# A nanobody against an eL8/eL30/eS12/Gadd45 domain protein

The binder covered a surface formed by two helix ends, the loops following them and neighbouring strands, mixing leucines and exposed backbone with charged side chains. The target was a ribosomal protein eL8/eL30/eS12/Gadd45 domain-containing protein, possibly a single domain of it.

Target sequence: MTEDLRNALEEKKVILGSKRTLKYLKLGNVKKVIISSNAPESVKKDVEHYTKLTGIELETFDGTSKQLGIFCGKPFSISALAVVSK

Starting nanobody: QVQLQESGGGLVQAGSSLRLACAATGSISRFYSLGWYRQAPGKQRGMVAIINRDRETDYADSVKGRFTISRDNAKNTVYLQMNSLKPEDTATYYCHAIERRRTSSSGYADGYWGQGTQVTVSS

Predicted complex (target, then binder):
């Protein structure tokens, strides 16, 4: 998981943020969604619903939104992100 | 290699109906979900309808009540029944399928796209 996300970040194939993740899920080019352990319940429900419907993989990051932000090299918290195709 | 082929598009007047079909090489039962997406010139591609293996569905708000997605494993085809067509439904319609990946180191779902079929709705 960590190596796959690091590679996707280096290739610039990651959409950061819960609103953008949900938007891109409906565009049809998302391969995987990662949410933080403390993502807001509304974000969890929407992402879980859509990934269950489509079969897109959903993974929970072993850490908080702040820790996920640090992992992604950002000064802000990240509750959800999407790994996209190509 | 998976190939998806759409058919059933065309030029119709507003208020008309069309039925799109998507055929796959092999059996569509292998796919967890299949769906229809559309893209008008100058716009982003957007979801129209999705159906999964359990026949759970979702639709874009703009097509609810007018469009119906169905999955016929015996005919190896996914359909989009499009009623009460409007000019704003004009777009290239794409079939999309997701095969749930086996547990693997990558963890990613495979997605497959068709080539598209044009639907044009005149007023």
């Amino acid at each position: 998981m960590t190596e796959d996300l690091r590679n996707a970040l280096e290739e610039k194939k990651v959409i950061l943020g819960s609103k953008r993740t949900l938007k891109y899920l409906k565009l049809g080019n998302v391969k995987k969604v990662i949410i933080s352990s403390n993502a807001p319940e509304s974000v969890k429900k929407d992402v879980e619903h859509y990934t269950k419907l489509t079969g897109i993989e959903l993974e929970t990051f072993d850490g908080t939104s702040k820790q996920l932000g640090i992992f992604c090299g950002k000064p802000f918290s990240i509750s959800a992100l999407a790994v996209v195709s190509k | 290699q998976v190939q998806l082929q759409e058919s059933g598009g065309g030029l119709v007047q507003a208020g008309s109906s069309l039925r799109l079909a998507c055929a796959a090489t092999g059996s569509i039962s292998r796919f967890y979900s299949l769906g229809w997406y559309r893209q008008a010139p100058g716009k982003q591609r957007g979801m129209v309808a999705i159906i999964n293996r359990d026949r759970e569905t979702d639709y874009a708000d703009s097509v609810k009540g007018r469009f119906t997605i169905s999955r016929d494993n015996a005919k190896n085809t996914v359909y989009l029944q499009m009623n009460s067509l409007k000019p704003e439904d004009t777009a290239t319609y794409y079939c999309h399928a997701i095969e749930r990946r086996r547990t693997s180191s990558s963890g990613y779902a495979d997605g497959y796209w068709g080539q598209g079929t044009q639907v044009t709705v005149s007023s």

All structures and outcomes here are a model's predictions, plausible but never measured. Numbering is sequential along each chain and follows no antibody scheme. Each trial made substitutions in the incumbent, the best design up to that point, and was compared with it.

## 1. Y32H

With Y32H in CDR1, the binder appeared to bind about as tightly in the model. Like tyrosine, histidine hydrogen-bonded to the backbone of target K52 and lay against T54 and G55, suggesting that either polar ring suited this helix end. The incumbent kept Y32.

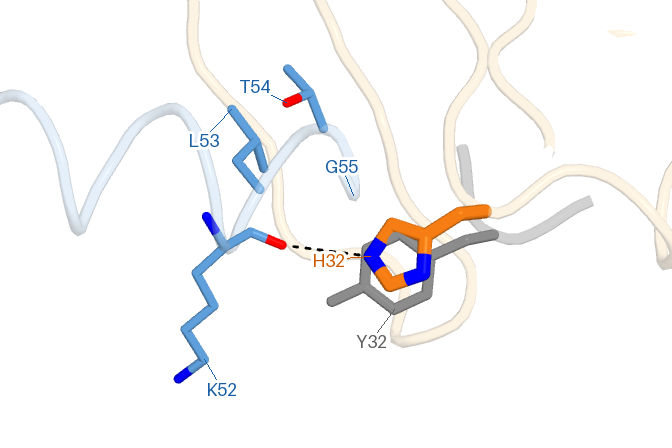
Y32H beside target K52, L53, T54 and G55, with the old side chain gray, the new one orange and target residues blue. Here and below, any dashes link polar atoms that lie close in one sampled model; some don't hold up in repeat predictions, and the text doesn't count them.

## 2. N52T

Once N52T was in CDR2, predicted affinity was far lower. Asparagine had rested on target L53 and hydrogen-bonded to its backbone; the variant could not be placed reliably. Shorter, branched threonine may have been unable to reach that backbone. N52 stayed.

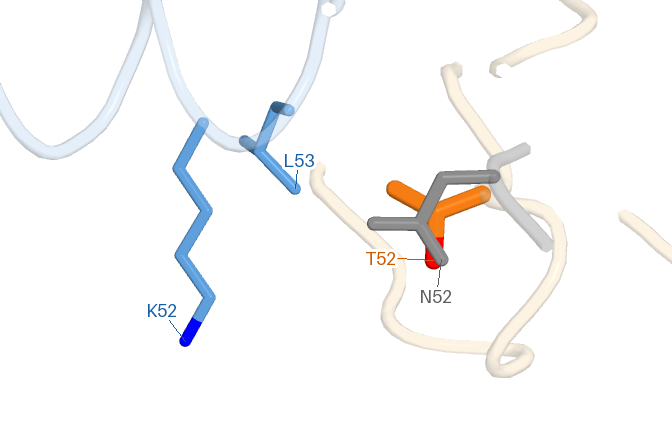
N52T beside target K52 and L53.

## 3. S33E

The CDR1 mutant S33E showed greatly diminished computed binding and was dropped. Serine had sat against target T54, hydrogen-bonded to its backbone. Glutamate yielded no dependable complex, perhaps because this spot had room only for a small side chain.

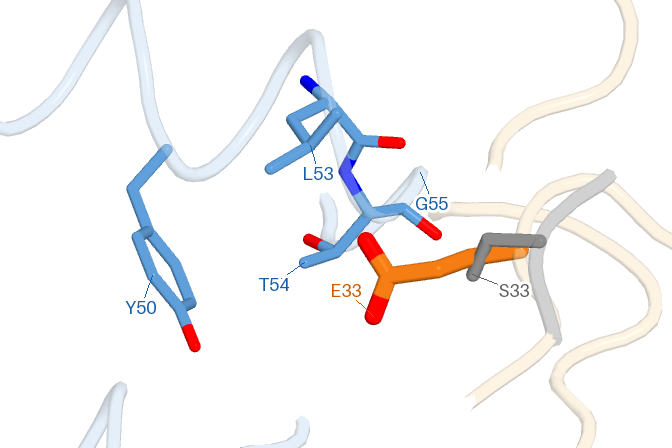
S33E, overlaid on the incumbent's pose, near target Y50, L53, T54 and G55.

## 4. I50Y and N52L

With I50Y and N52L in CDR2, the binder was expected to bind far less tightly. Both original residues had touched target L53, and the variant's position was uncertain. Leucine cannot make asparagine's side-chain hydrogen bond, and tyrosine adds bulk, but their effects could not be separated. Neither was kept.

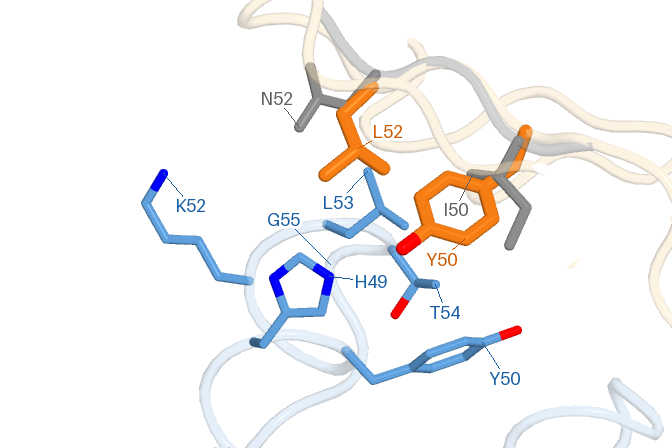
I50Y and N52L, overlaid on the incumbent's pose, near target H49, Y50 and K52 through G55.

## 5. G107H

With G107H in CDR3, the modelled binder appeared to bind more tightly. Glycine had only grazed target K32 and E57, whereas histidine leaned on E57. Binder R100 also gained a salt bridge to E57, and framework W113 a hydrogen bond to target N29, so the ring may have helped seat the loop. This became the incumbent.

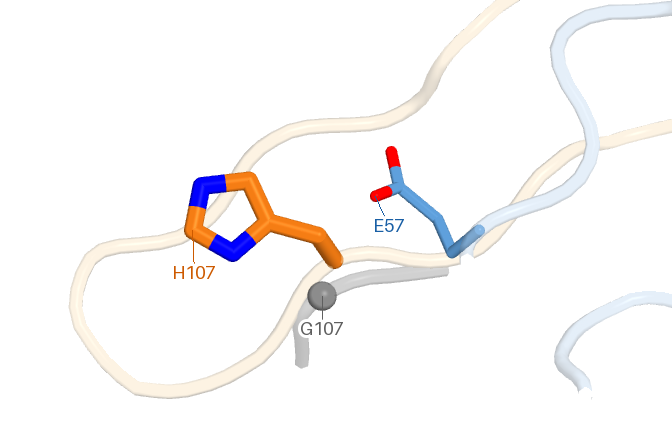
G107H beside target E57.

## 6. Y108L

Once Y108L was in CDR3, predicted affinity was lower. Tyrosine had covered target K31, K32 and V83 on the strands; leucine merely brushed E57. Binder R45 gained a hydrogen bond to target N29, but R100 lost its bonds to G55 and E57, and I50 left T54. The smaller side chain apparently let the loop shift. The incumbent stood.

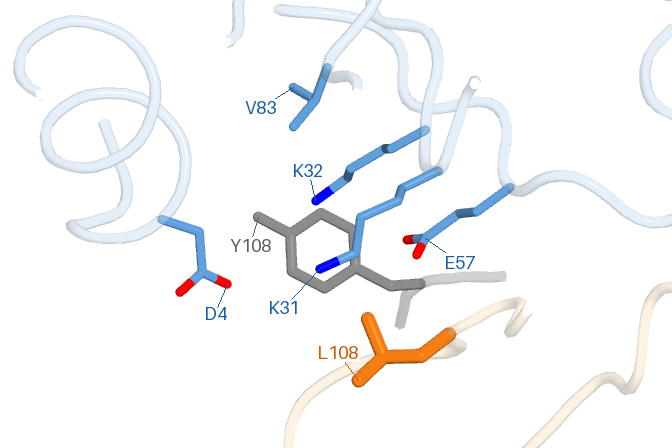
Y108L among target D4, K31, K32, E57 and V83.

## 7. Y108L and G111N

The CDR3 double mutant Y108L, G111N showed enhanced computed binding and became the incumbent. Leucine now lay against target D4, K31 and K32. Where glycine had made no lasting contact, asparagine touched target N29 and hydrogen-bonded to the backbone of N29 and V30. Binder D110 gained a salt bridge to K31, although I50 lost contact with T54.

Because Y108L alone had hurt, G111N made the difference in this pairing, probably by anchoring CDR3 to the target's loop. Whether leucine was preferable to tyrosine alongside N111 remained untested.

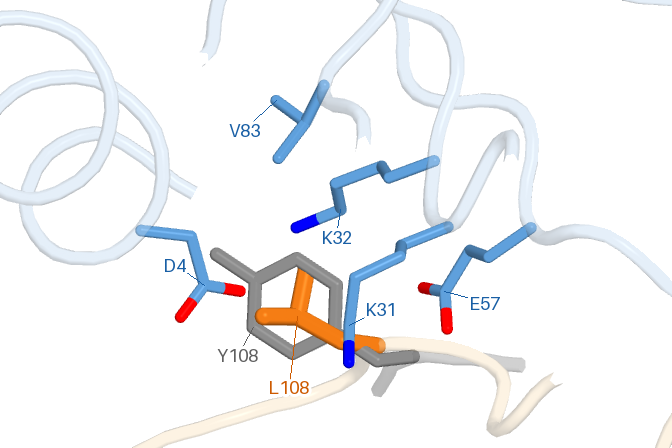
Y108L in the double mutant, among target D4, K31, K32, E57 and V83.

## 8. Y32F and S33E

With Y32F and S33E, the binder was expected to bind far less tightly, and both were discarded. The original side chains had hydrogen-bonded to the backbone of target K52 and T54; the variant had no trustworthy pose. S33E alone had done similar damage earlier, so this said little about phenylalanine.

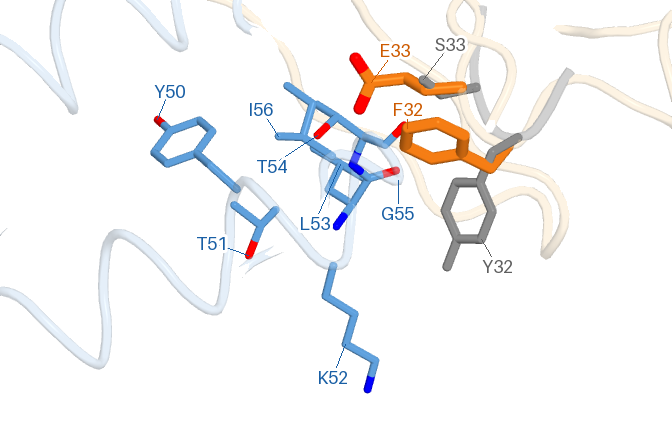
Y32F and S33E, overlaid on the incumbent's pose, near target Y50 through I56.

## 9. N111M

With N111M, the binder appeared to bind less tightly in the model. Methionine touched target N29 and K31 but could not replace asparagine's hydrogen bonds. Binder H96 gained a bond to the backbone of target G28, yet the D110 salt bridge, the W113 hydrogen bond and A109's contact with target I56 disappeared. This site seemed to need polar bonding, and N111 stayed.

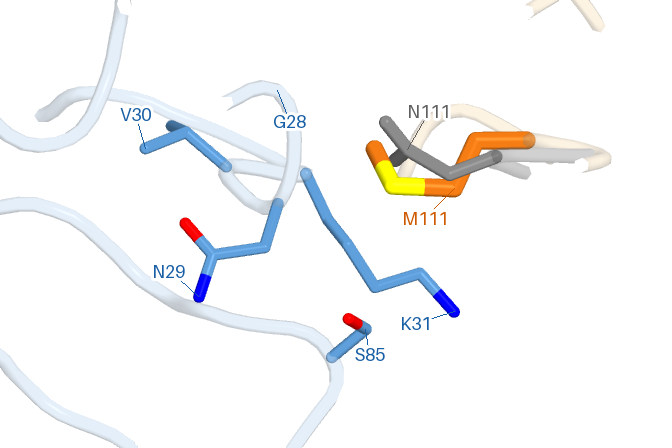
N111M beside target G28, N29, V30, K31 and S85.

## 10. S33Y and S105Q

Once S33Y and the CDR3 substitution S105Q were in the sequence, predicted affinity was far lower, with no reliable binding arrangement. S33 had bonded to target T54, while S105 had only skimmed E3 and D4. Crowding by tyrosine was the likelier cause, though neither change was tested alone. Both were dropped.

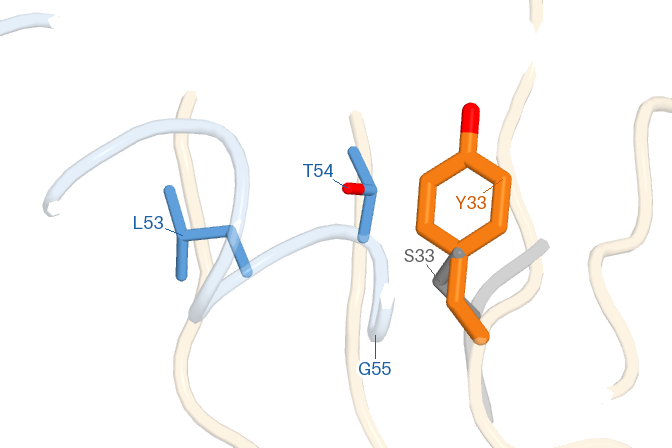
S33Y near target L53, T54 and G55.

## 11. H107G

The reversion H107G showed greatly diminished computed binding. Histidine had rested on target E57, with its own backbone bonded to D4; glycine hardly reached K31 and E57. New contacts from binder S106 to target K32 and from L108 to V83 did not compensate. H107 was retained, its value consistent with trial 5.

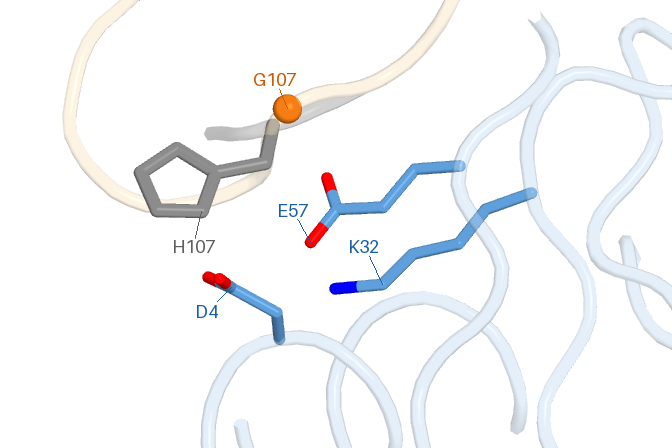
H107G beside target D4, K32 and E57.

## 12. S105N

With S105N, the binder was expected to bind about as tightly. Asparagine, like serine, made only glancing contact with target E3 and D4, so one small neutral side chain seemed as good as the other. The incumbent was unchanged.

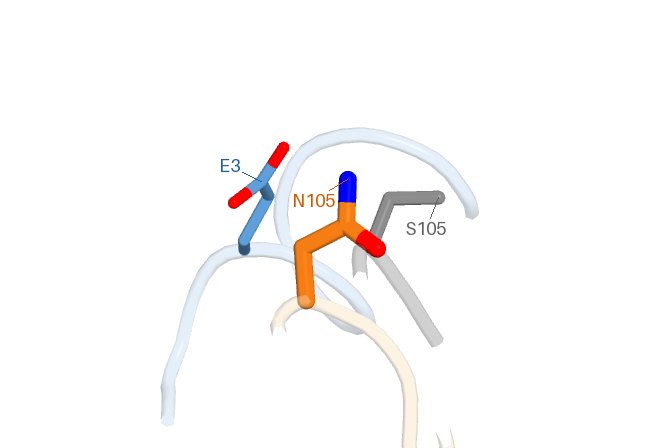
S105N near target E3.

## 13. Y32D and L108Q

With Y32D and L108Q, the modelled binder appeared to bind less tightly. Aspartate lost tyrosine's hydrogen bond to target K52 and scarcely met the helix end. Glutamine kept K31 and K32 but lost D4. Binder R100 shifted its packing from target G55 to E57, A109 left I56, and R101 approached the like-charged K31. Either substitution could have been responsible, and neither was kept.

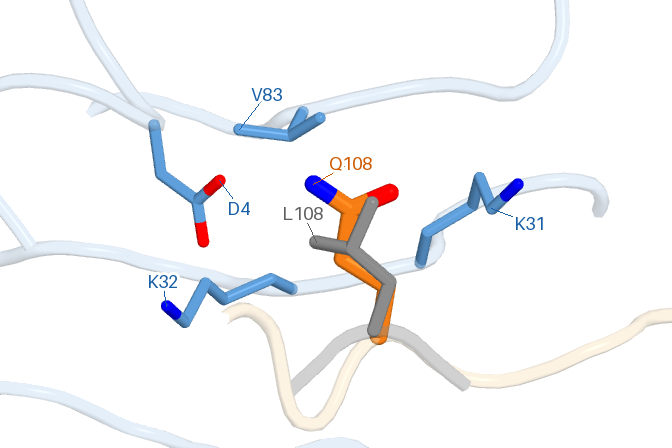
L108Q among target D4, K31, K32 and V83.

## 14. S33I

Once S33I was in the sequence, predicted affinity was far lower, and the binder could not be positioned with confidence. Isoleucine lacks the hydroxyl that had bonded to target T54. Like glutamate and tyrosine, it is also larger than serine, so size and bonding could both have mattered. S33 remained.

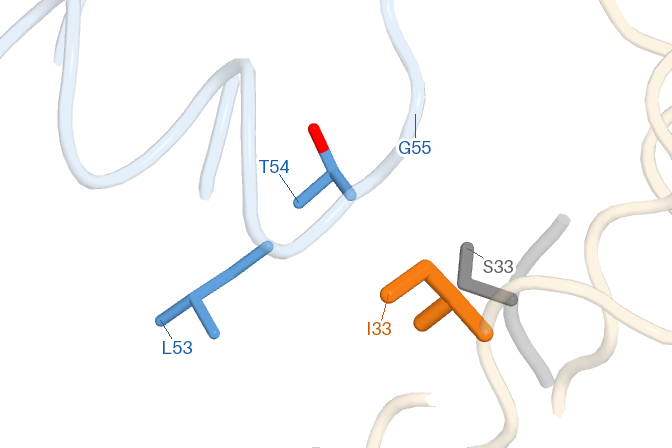
S33I near target L53, T54 and G55.

## 15. Y32F and D110S

The mutant carrying Y32F and D110S showed diminished computed binding and was set aside. Phenylalanine still lay on target T54 and G55 but, lacking a hydroxyl, lost the bond to K52. Serine gave up aspartate's salt bridge to target K31 and found no steady partner. Either loss could have explained the decline.

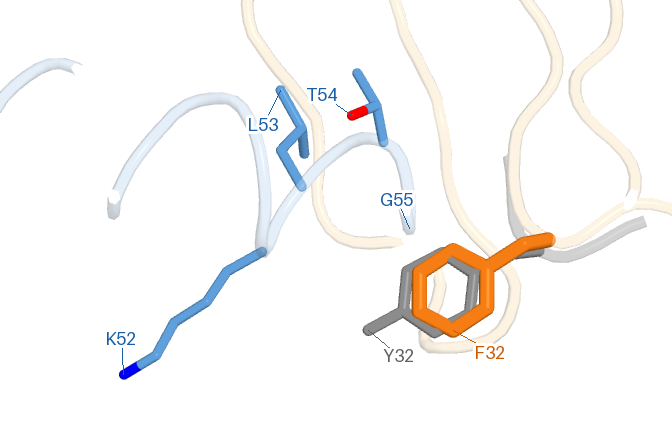
Y32F beside target K52, L53, T54 and G55.

## 16. S105R

With S105R, the binder was expected to bind more tightly. Serine had only skimmed the acidic E3 and D4 on the target's N-terminal helix, whereas arginine formed a salt bridge with E3. Binder I50 also regained contact with target T54. Since asparagine had changed little, arginine's reach and positive charge probably mattered. This became the incumbent.

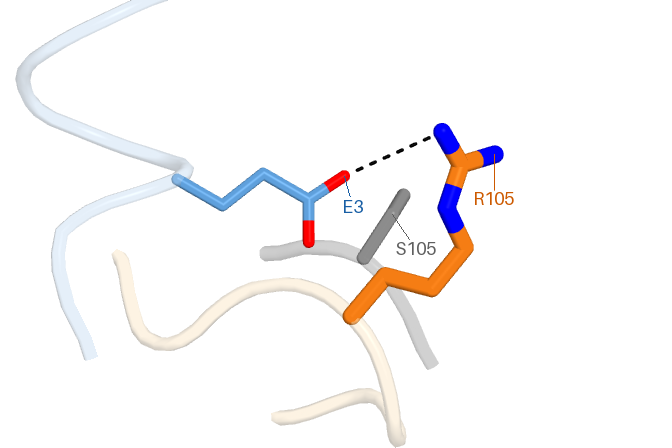
S105R beside target E3.

## What this target wants

The best design carried S105R, G107H, Y108L and G111N, all in CDR3, and was predicted to bind far more tightly than the start.

Final nanobody: QVQLQESGGGLVQAGSSLRLACAATGSISRFYSLGWYRQAPGKQRGMVAIINRDRETDYADSVKGRFTISRDNAKNTVYLQMNSLKPEDTATYYCHAIERRRTSRSHLADNYWGQGTQVTVSS

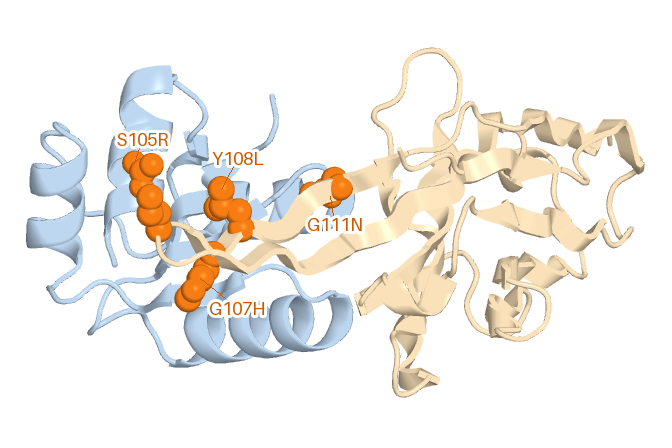
The whole final complex, with the target pale blue, the binder pale orange and side chains differing from the start as orange spheres.

At the helix end spanning target K52 to T54, the predictions favored side chains able to hydrogen-bond to exposed backbone: serine at binder position 33, asparagine at 52, and tyrosine or histidine at 32. Binder I50 and D58 rested on target L53, while framework Y37, Q44, R45 and M47, never varied, held target K26 to G28.

In CDR3, they favored histidine at 107 against target E57, asparagine at 111 for the backbone of target N29 and V30, and complementary charges: binder R105 with E3, R100 and R102 with E57, and D110 with K31. Leucine at 108 was acceptable when accompanied by N111.

The predictions argued against enlarging binder S33, replacing N52 with threonine, returning 107 to glycine, exchanging N111 for methionine, or introducing L108 while 111 was still glycine.